How does a binder grip a surface that is both greasy and strongly acidic? The target, a carrier domain-containing protein from Ideonella sakaiensis, exposes leucine and methionine side chains among aspartates and glutamates. A partner has to cover the hydrophobic patch while accommodating the charges around it.

Target sequence: METARAWLDRVAEEDFGAGLAGLPEDAKLRDHGLDSLDVLELTMAVEDAFGCEIDDAEVGDIDNVTVGRMLDLLERHAGLRRA

Starting binder, a 94-residue helical miniprotein: MEEEEEAFEEFIKFLFDIGEKGPSSKNEFKQKLIIELLQEFIDKENDEEIKFHYERVLNIFEKYGPKGDAKRLSKLLSVVKDELKEIIKKKKKQ

Computed backbone of the complex, before any changes:
């Protein structure tokens, strides 16, 4: 089973063309190749991959979503180890 | 030129209406018509920024429209709506 970090880095690269590997957890996705639509679609990709539903309140301000926020969502909803 | 601008503005108003009210997942004919109109706008559009946004809208409708995923469609279209409003303002000032 992939870790949350491995899942995130792989999907961002494969589905969105965004290189997130090695970034600190406070890095904003919008600064690293994922615009607002991409971030929304990424949260939907988590929902589809793990059969979950993520509330808008858990995502927060889409323009300020960080690597760490995505890892939190993956831990909470997919049960993956963080790293 | 003026006819294309009017068609574009009508299409943008239609997208805003969908984004605010959500699409009717029960009306396959409306969804098919939206896809056909988007394809026509994409085919005729020379501005790559506008074409890019039309293609994103088309992808959103193709992925979420047939299954009636109104929540996802509404969320994604709301973001695209804001981007398209900026494009309209830029074109109007030229």
């Amino acid at each position: 089973m992939e870790t949350a970090r491995a899942w995130l880095d792989r999907v961002a690269e494969e589905d969105f063309g965004a290189g997130l590997a090695g970034l600190p957890e406070d890095a904003k996705l919008r600064d690293h190749g994922l615009d607002s639509l991409d971030v929304l679609e990424l949260t939907m990709a988590v929902e589809d991959a793990f059969g979950c539903e993520i509330d808008d309140a858990e995502v927060g301000d889409i323009d300020n979503v960080t690597v760490g926020r995505m890892l939190d969502l993956l831990e909470r909803h997919a049960g993956l180890r963080r790293a | 030129m003026e006819e294309e601008e009017e068609a574009f503005e009508e299409f943008i108003k239609f997208l805003f209406d969908i984004g605010e009210k959500g699409p009717s997942s029960k009306n396959e004919f409306k969804q098919k018509l939206i896809i056909e109109l988007l394809q026509e706008f994409i085919d005729k559009e020379n501005d790559e920024e506008i074409k890019f946004h039309y293609e994103r809208v088309l992808n959103i409708f193709e992925k979420y429209g047939p299954k009636g995923d109104a929540k996802r469609l509404s969320k994604l279209l709301s973001v695209v709506k804001d981007e398209l409003k900026e494009i309209i303002k830029k074109k109007k000032k030229q």

All structures and binding effects here come from computation, not measurement. Each mutant is built on and compared with the template, the best design so far.

## Mutant 1

What does Arg72Ile/Leu76Ala do in the binder's helix 4?

Prediction: The modelled interface deteriorates sharply, leaving no reliable binding geometry. Arg72 forms salt bridges with target Glu47 and Asp48 and hydrogen-bonds to the Met44 backbone, while Leu76 covers target Leu37, Leu40 and Met44. Charge pairing and hydrophobic bulk go together, so either loss could be responsible.

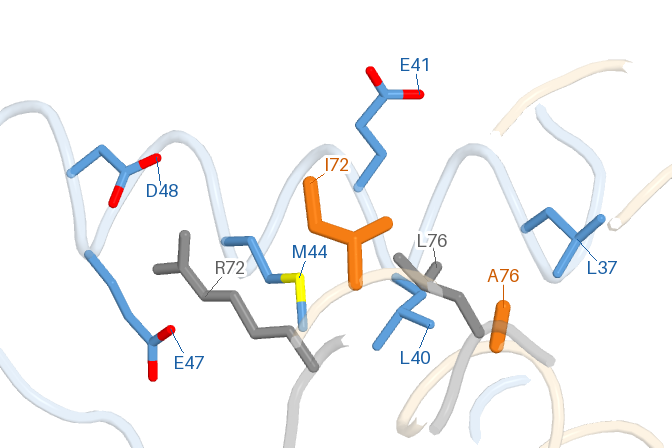
Arg72Ile/Leu76Ala near target Leu37, Leu40, Met44, Glu47 and Asp48, with old side chains gray, new ones orange and target residues blue. In every panel, a dashed line is a polar contact in that particular model; the text goes by what most predictions agree on, which may be fewer bonds.

## Mutant 2

How does Arg56Glu/Arg72Lys, spanning helices 3 and 4, fare?

Prediction: A severe deterioration follows, and the model cannot place the binder confidently. Arg56 pairs with target Asp35, Asp38 and Glu41, which would probably repel a glutamate. Lys72 stays positive but lacks arginine's broad hydrogen-bonding group.

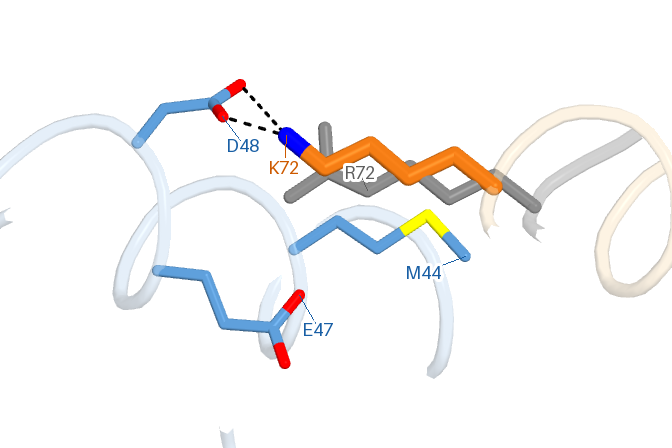
Arg72Lys with target Met44, Glu47 and Asp48.

## Mutant 3

What about Asn59Gly/Arg72His, in the same helices?

Prediction: Again the modelled interface deteriorates greatly, with no dependable pose. Asn59 only grazes target Glu41, though glycine may loosen its helix. Histidine, shorter and mostly neutral, seems a poor substitute for Arg72's salt bridges.

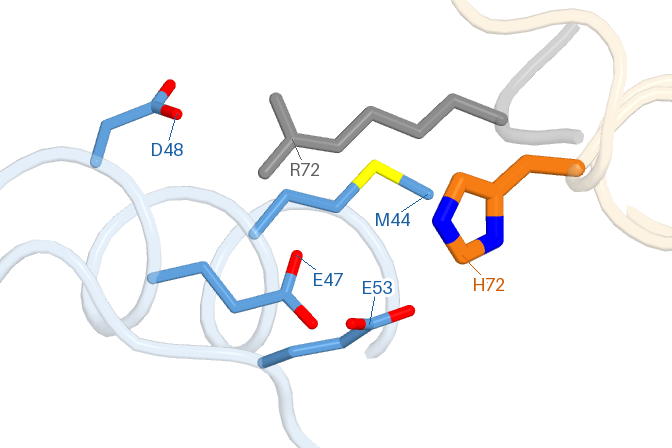
Arg72His overlaid on the template's pose, near target Met44, Glu47 and Asp48.

## Mutant 4

What happens with Arg56Lys/Arg72Asn?

Prediction: The modelled interface deteriorates so far that the binder's placement is uncertain. Lys56 keeps the charge facing target Asp35, Asp38 and Glu41, but Asn72 offers none to Glu47 and Asp48. Every mutant so far replaces Arg72, making it a suspect, though none isolates it.

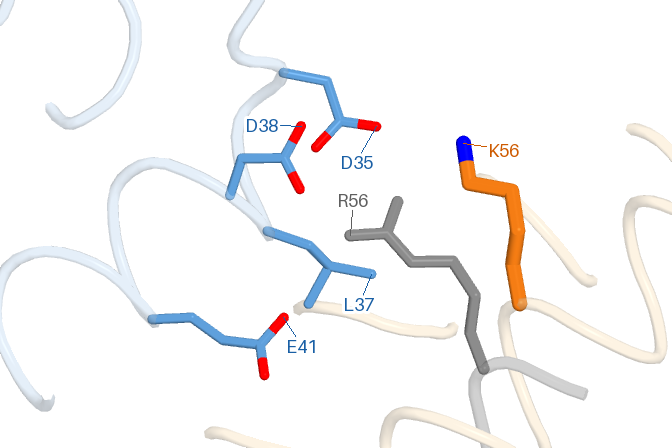
Arg56Lys overlaid on the template's pose, near target Asp35, Asp38 and Glu41.

## Mutant 5

What comes of Val57Ala/Gly68Met, in helix 3 and the following loop?

Prediction: The modelled interface improves greatly. Neither original residue holds a lasting contact, whereas Met68 lies against target Met44 and Ala57 brushes Leu37. The pose shifts: binder Ile60 meets target Glu41, and binder Tyr64 and Lys67 reach Asp48. Arg56 gives up Glu41, and Arg72 releases Asp48 and the Met44 backbone. Extra hydrophobic cover plausibly helps, but the credit cannot be divided. Both swaps enter the template.

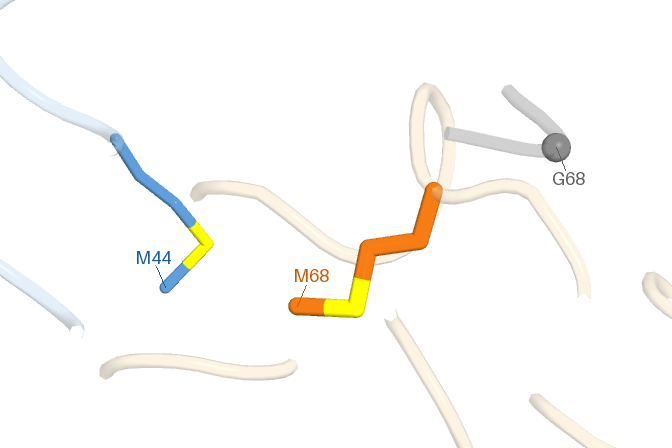
Gly68Met beside target Met44, with the old binder overlaid on the new pose.

## Mutant 6

How does Arg56Val/Lys75Arg, in helices 3 and 4, compare?

Prediction: The deterioration is large, and no convincing complex emerges. Valine cannot reproduce Arg56's salt bridges to target Asp35 and Asp38. That seems a likelier cause than exchanging Lys75, which rests on target Leu40, for another long cation, but the swaps are not separated.

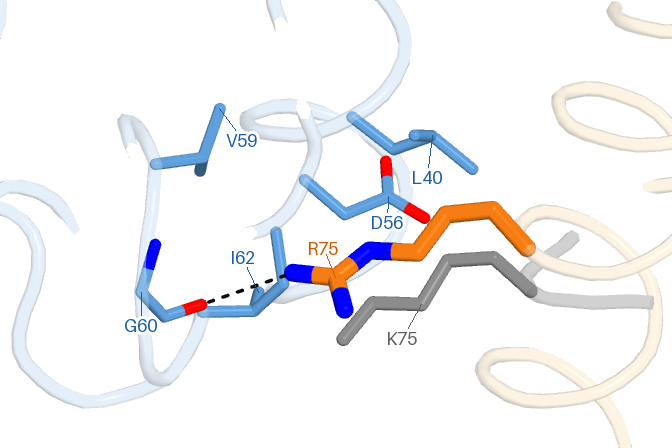
Lys75Arg near target Leu40, Asp56 and Ile62.

## Mutant 7

What does Lys75Tyr do in helix 4?

Prediction: It improves the modelled interface. Tyrosine keeps lysine's contact with target Leu40 and adds Asp56, so a broad ring with a polar tip appears to suit this border between grease and charge. Binder Arg72 also settles against Asp56, Val80 meets target Leu37, and binder Asp69 no longer sits close to the like-charged target Glu53. Tyr75 is carried forward.

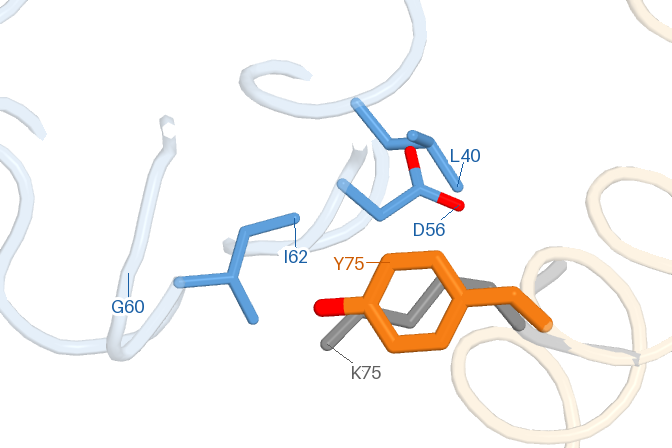
Lys75Tyr with target Leu40, Asp56, Gly60 and Ile62.

## Mutant 8

What is the effect of Arg72Gln alone?

Prediction: The modelled interface deteriorates steeply. In this template, Arg72 lies along target Met44, forms salt bridges with Glu47 and Asp56, and hydrogen-bonds to the Ile54 backbone. Glutamine manages only a hydrogen bond to Glu47. Since lysine also fares badly here, albeit in a double mutant, arginine's reach and shape may matter alongside its charge.

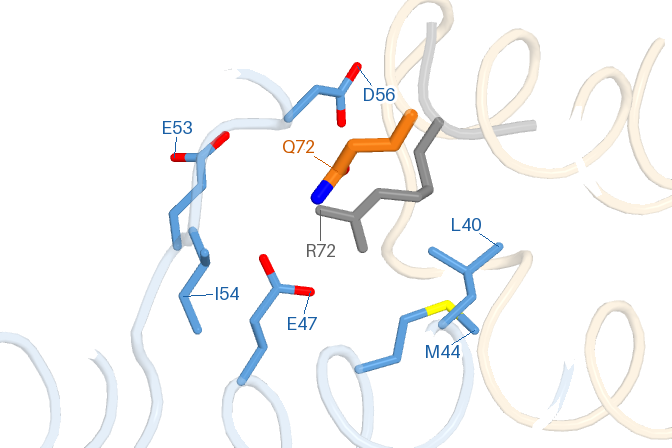
Arg72Gln among target Met44, Glu47, Ile54 and Asp56.

## Mutant 9

Where does Glu49Asp/Leu76Phe, in helices 3 and 4, lead?

Prediction: Here the modelled interface improves. Leu76 touches only target Leu40 in the shifted pose, while phenylalanine spans Leu37 and Leu40. Position 49 stays clear of the target, so fuller cover of the leucines is the likely, though unisolated, cause. The template takes both swaps.

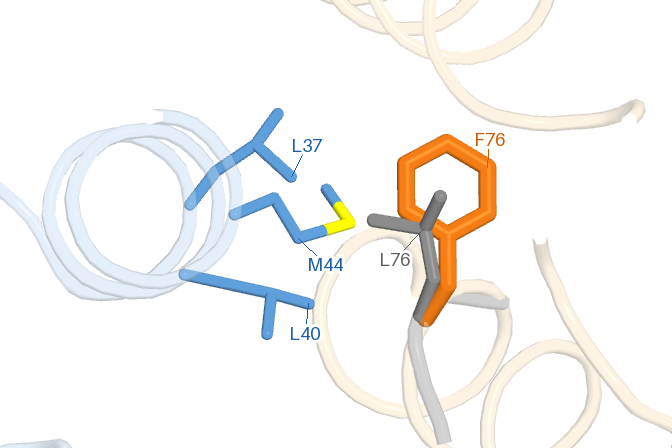
Leu76Phe near target Leu37, Leu40 and Met44.

## Mutant 10

How does Val80Ala, further along helix 4, fare?

Prediction: The modelled interface is essentially unchanged. Valine leans on target Leu37 and alanine merely skims it, suggesting that this contact contributes little. The template keeps Val80.

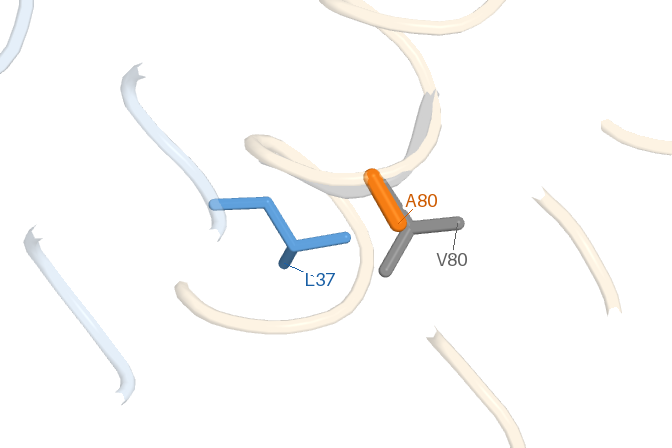
Val80Ala beside target Leu37.

## Mutant 11

What follows from Ile60Leu/Lys92Leu, in helices 3 and 4?

Prediction: The modelled interface deteriorates. Leu60 retains isoleucine's contacts with target Leu37 and Glu41 and adds Met44, but binder Val80 loses Leu37. Position 92 is off the interface with either residue. Neither swap is kept.

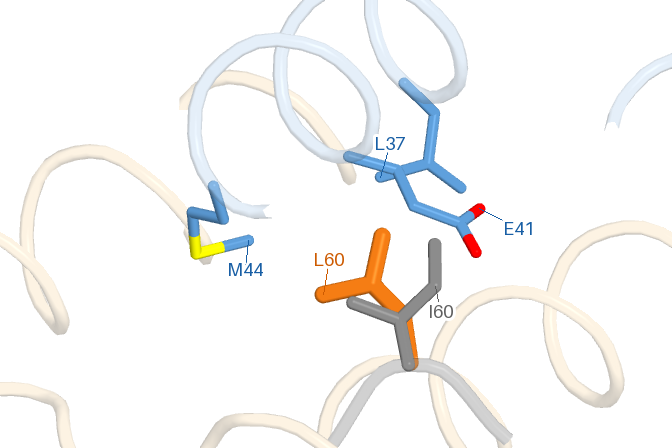
Ile60Leu with target Leu37, Glu41 and Met44.

## Mutant 12

And Ile60Leu by itself?

Prediction: This too makes the modelled interface deteriorate, so the swap at 92 is not needed for the loss. Leu60 again reaches target Met44, while binder Phe76 and Val80 lose Leu37 and Glu83 loses its hydrogen bond to the target Ser36 backbone. Leucine's different branching may nudge helix 4 out of place.

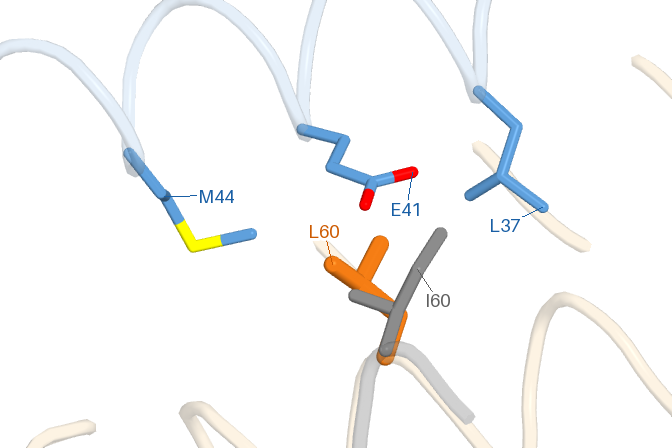
Ile60Leu as a single swap, near target Leu37, Glu41 and Met44.

## Mutant 13

What does Lys26Glu do in a binder loop?

Prediction: The modelled interface holds steady. Neither side chain engages the target, which probably explains why added negative charge is tolerated here. The template stays as it is.

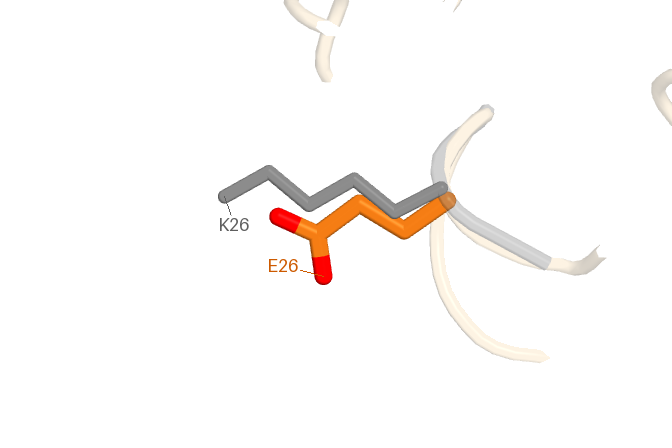
Lys26Glu, with no target residue close enough to draw.

## Mutant 14

How about Ile18Val/Lys92Glu, in helices 1 and 4?

Prediction: Little changes in the modelled interface. Both positions lack persistent target contacts before and after, and neither swap is adopted.

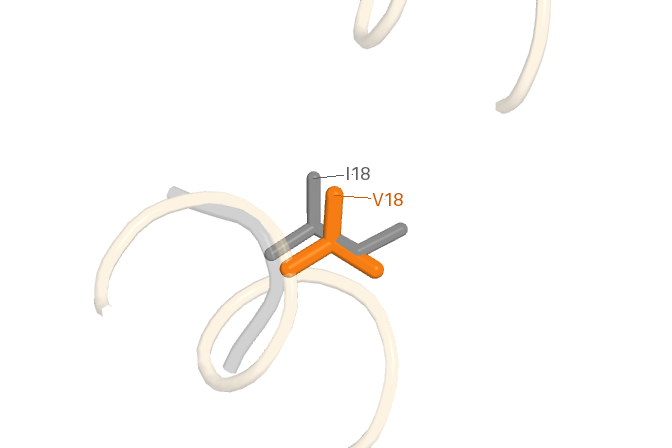
Ile18Val, with no target residue in range.

## Mutant 15

What results from Val80Phe/Glu83Asn in helix 4?

Prediction: The modelled interface deteriorates. Although close to target Asp35 and Asp63, Glu83 forms a salt bridge with Arg30 and hydrogen-bonds to Ser36, including its backbone. Asn83 trades these for a hydrogen bond to Asp35, and binder Glu86 picks up Arg30, apparently without compensating. Phe80 still touches target Leu37, but its bulk could share the blame.

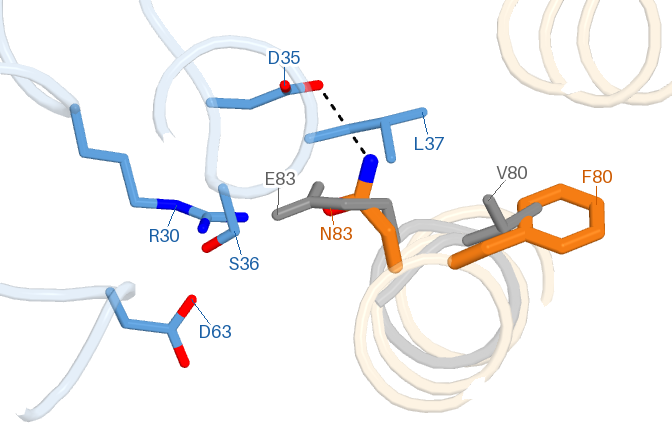
Val80Phe/Glu83Asn near target Arg30, Asp35, Ser36 and Leu37.

## Mutant 16

What do we get from Val79Ala/Glu83Gln, in the same helix?

Prediction: A large deterioration of the modelled interface. Val79 nestles against target Ser36, Leu37 and Leu40, whereas alanine hardly reaches the leucines. Gln83 rests on Asp35 without glutamate's bonds to Arg30 and Ser36. Both losses may count, despite a new hydrogen bond from binder Tyr75 to the target Gly60 backbone.

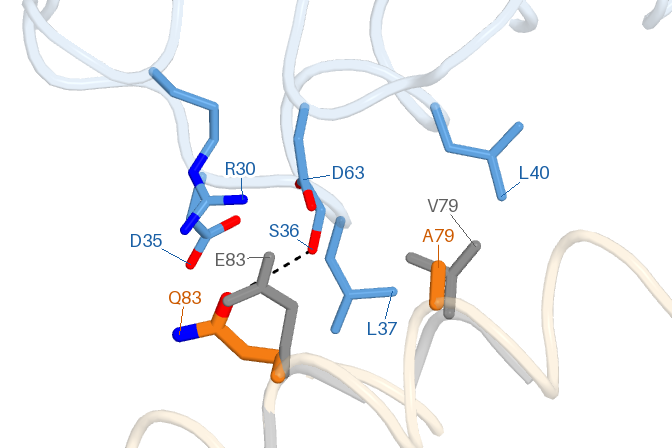
Val79Ala/Glu83Gln near target Arg30, Ser36, Leu37 and Leu40.

## Mutant 17

How does Ala57Asp/Glu83Asp, in helices 3 and 4, perform?

Prediction: The modelled interface deteriorates heavily. Asp83 remains near the like-charged target Asp35 but seems too short to bond with Arg30 and Ser36. Asp57 puts a charge beside hydrophobic target Leu37, and binder Tyr64 loses Asp48. Either swap could be at fault.

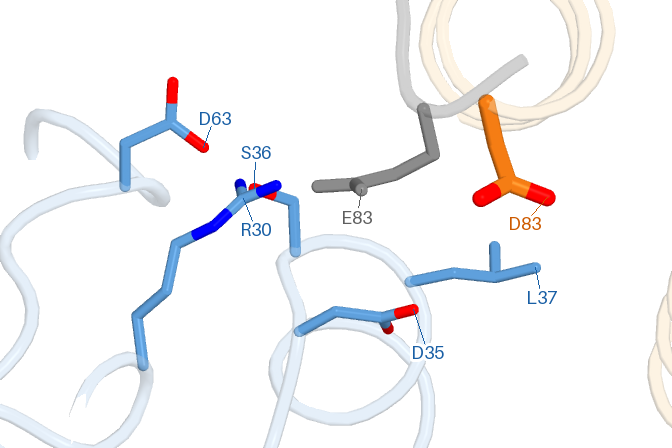
Glu83Asp near target Arg30, Asp35, Ser36 and Asp63.

## Mutant 18

What does Leu15Ala do in helix 1?

Prediction: The modelled interface stays about level. Neither leucine nor alanine has a lasting target contact here, and the template keeps Leu15.

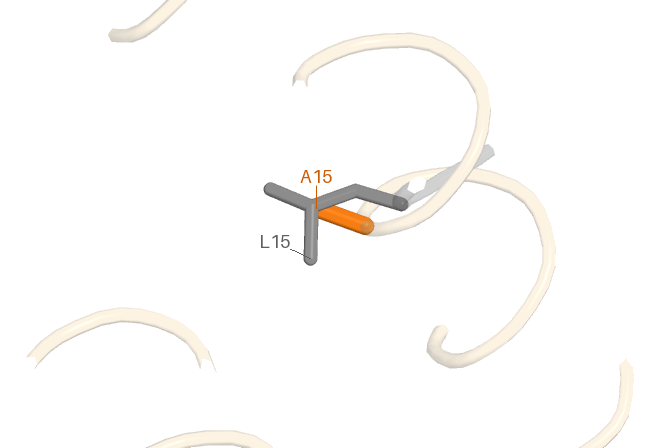
Leu15Ala, with no target residue near enough to show.

## The resulting design

The best design is mutant 9, carrying Glu49Asp/Val57Ala/Gly68Met/Lys75Tyr/Leu76Phe. Its interface is confidently modelled and greatly improved over the start.

Final sequence: MEEEEEAFEEFIKFLFDIGEKGPSSKNEFKQKLIIELLQEFIDKENDEDIKFHYERALNIFEKYGPKMDAKRLSYFLSVVKDELKEIIKKKKKQ

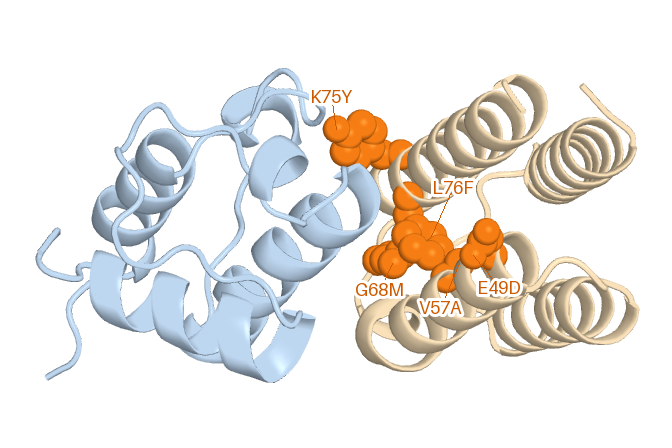
The final complex, with the target pale blue, the binder pale orange and side chains that differ from the start as orange spheres.

## What this target wants

The predictions favor helices 3 and 4 laid over target Leu37, Leu40 and Met44, with Ile60, Tyr64, Met68, Tyr75, Phe76 and Val79 supplying hydrophobic cover. Single swaps support tyrosine over lysine at 75 and isoleucine over leucine at 60.

Around that core, they favor long, well-placed charges. Arg72, facing target Glu47 and Asp56, has the clearest support. Arg56 pairs with target Asp35 and Asp38, and Lys67 with Asp48. Glu83 reaches target Arg30 and Ser36, so even this acidic site has room for a binder acid. The evidence for positions 56, 76, 79 and 83 comes only from paired swaps, and 64 and 67 are untested.

The models argue against replacing Arg72 and, less directly, against replacing Arg56 or Glu83, shrinking 76 or 79, or putting an acid at 57. Trimming Val80 to alanine, or changing positions away from the target, makes little predicted difference.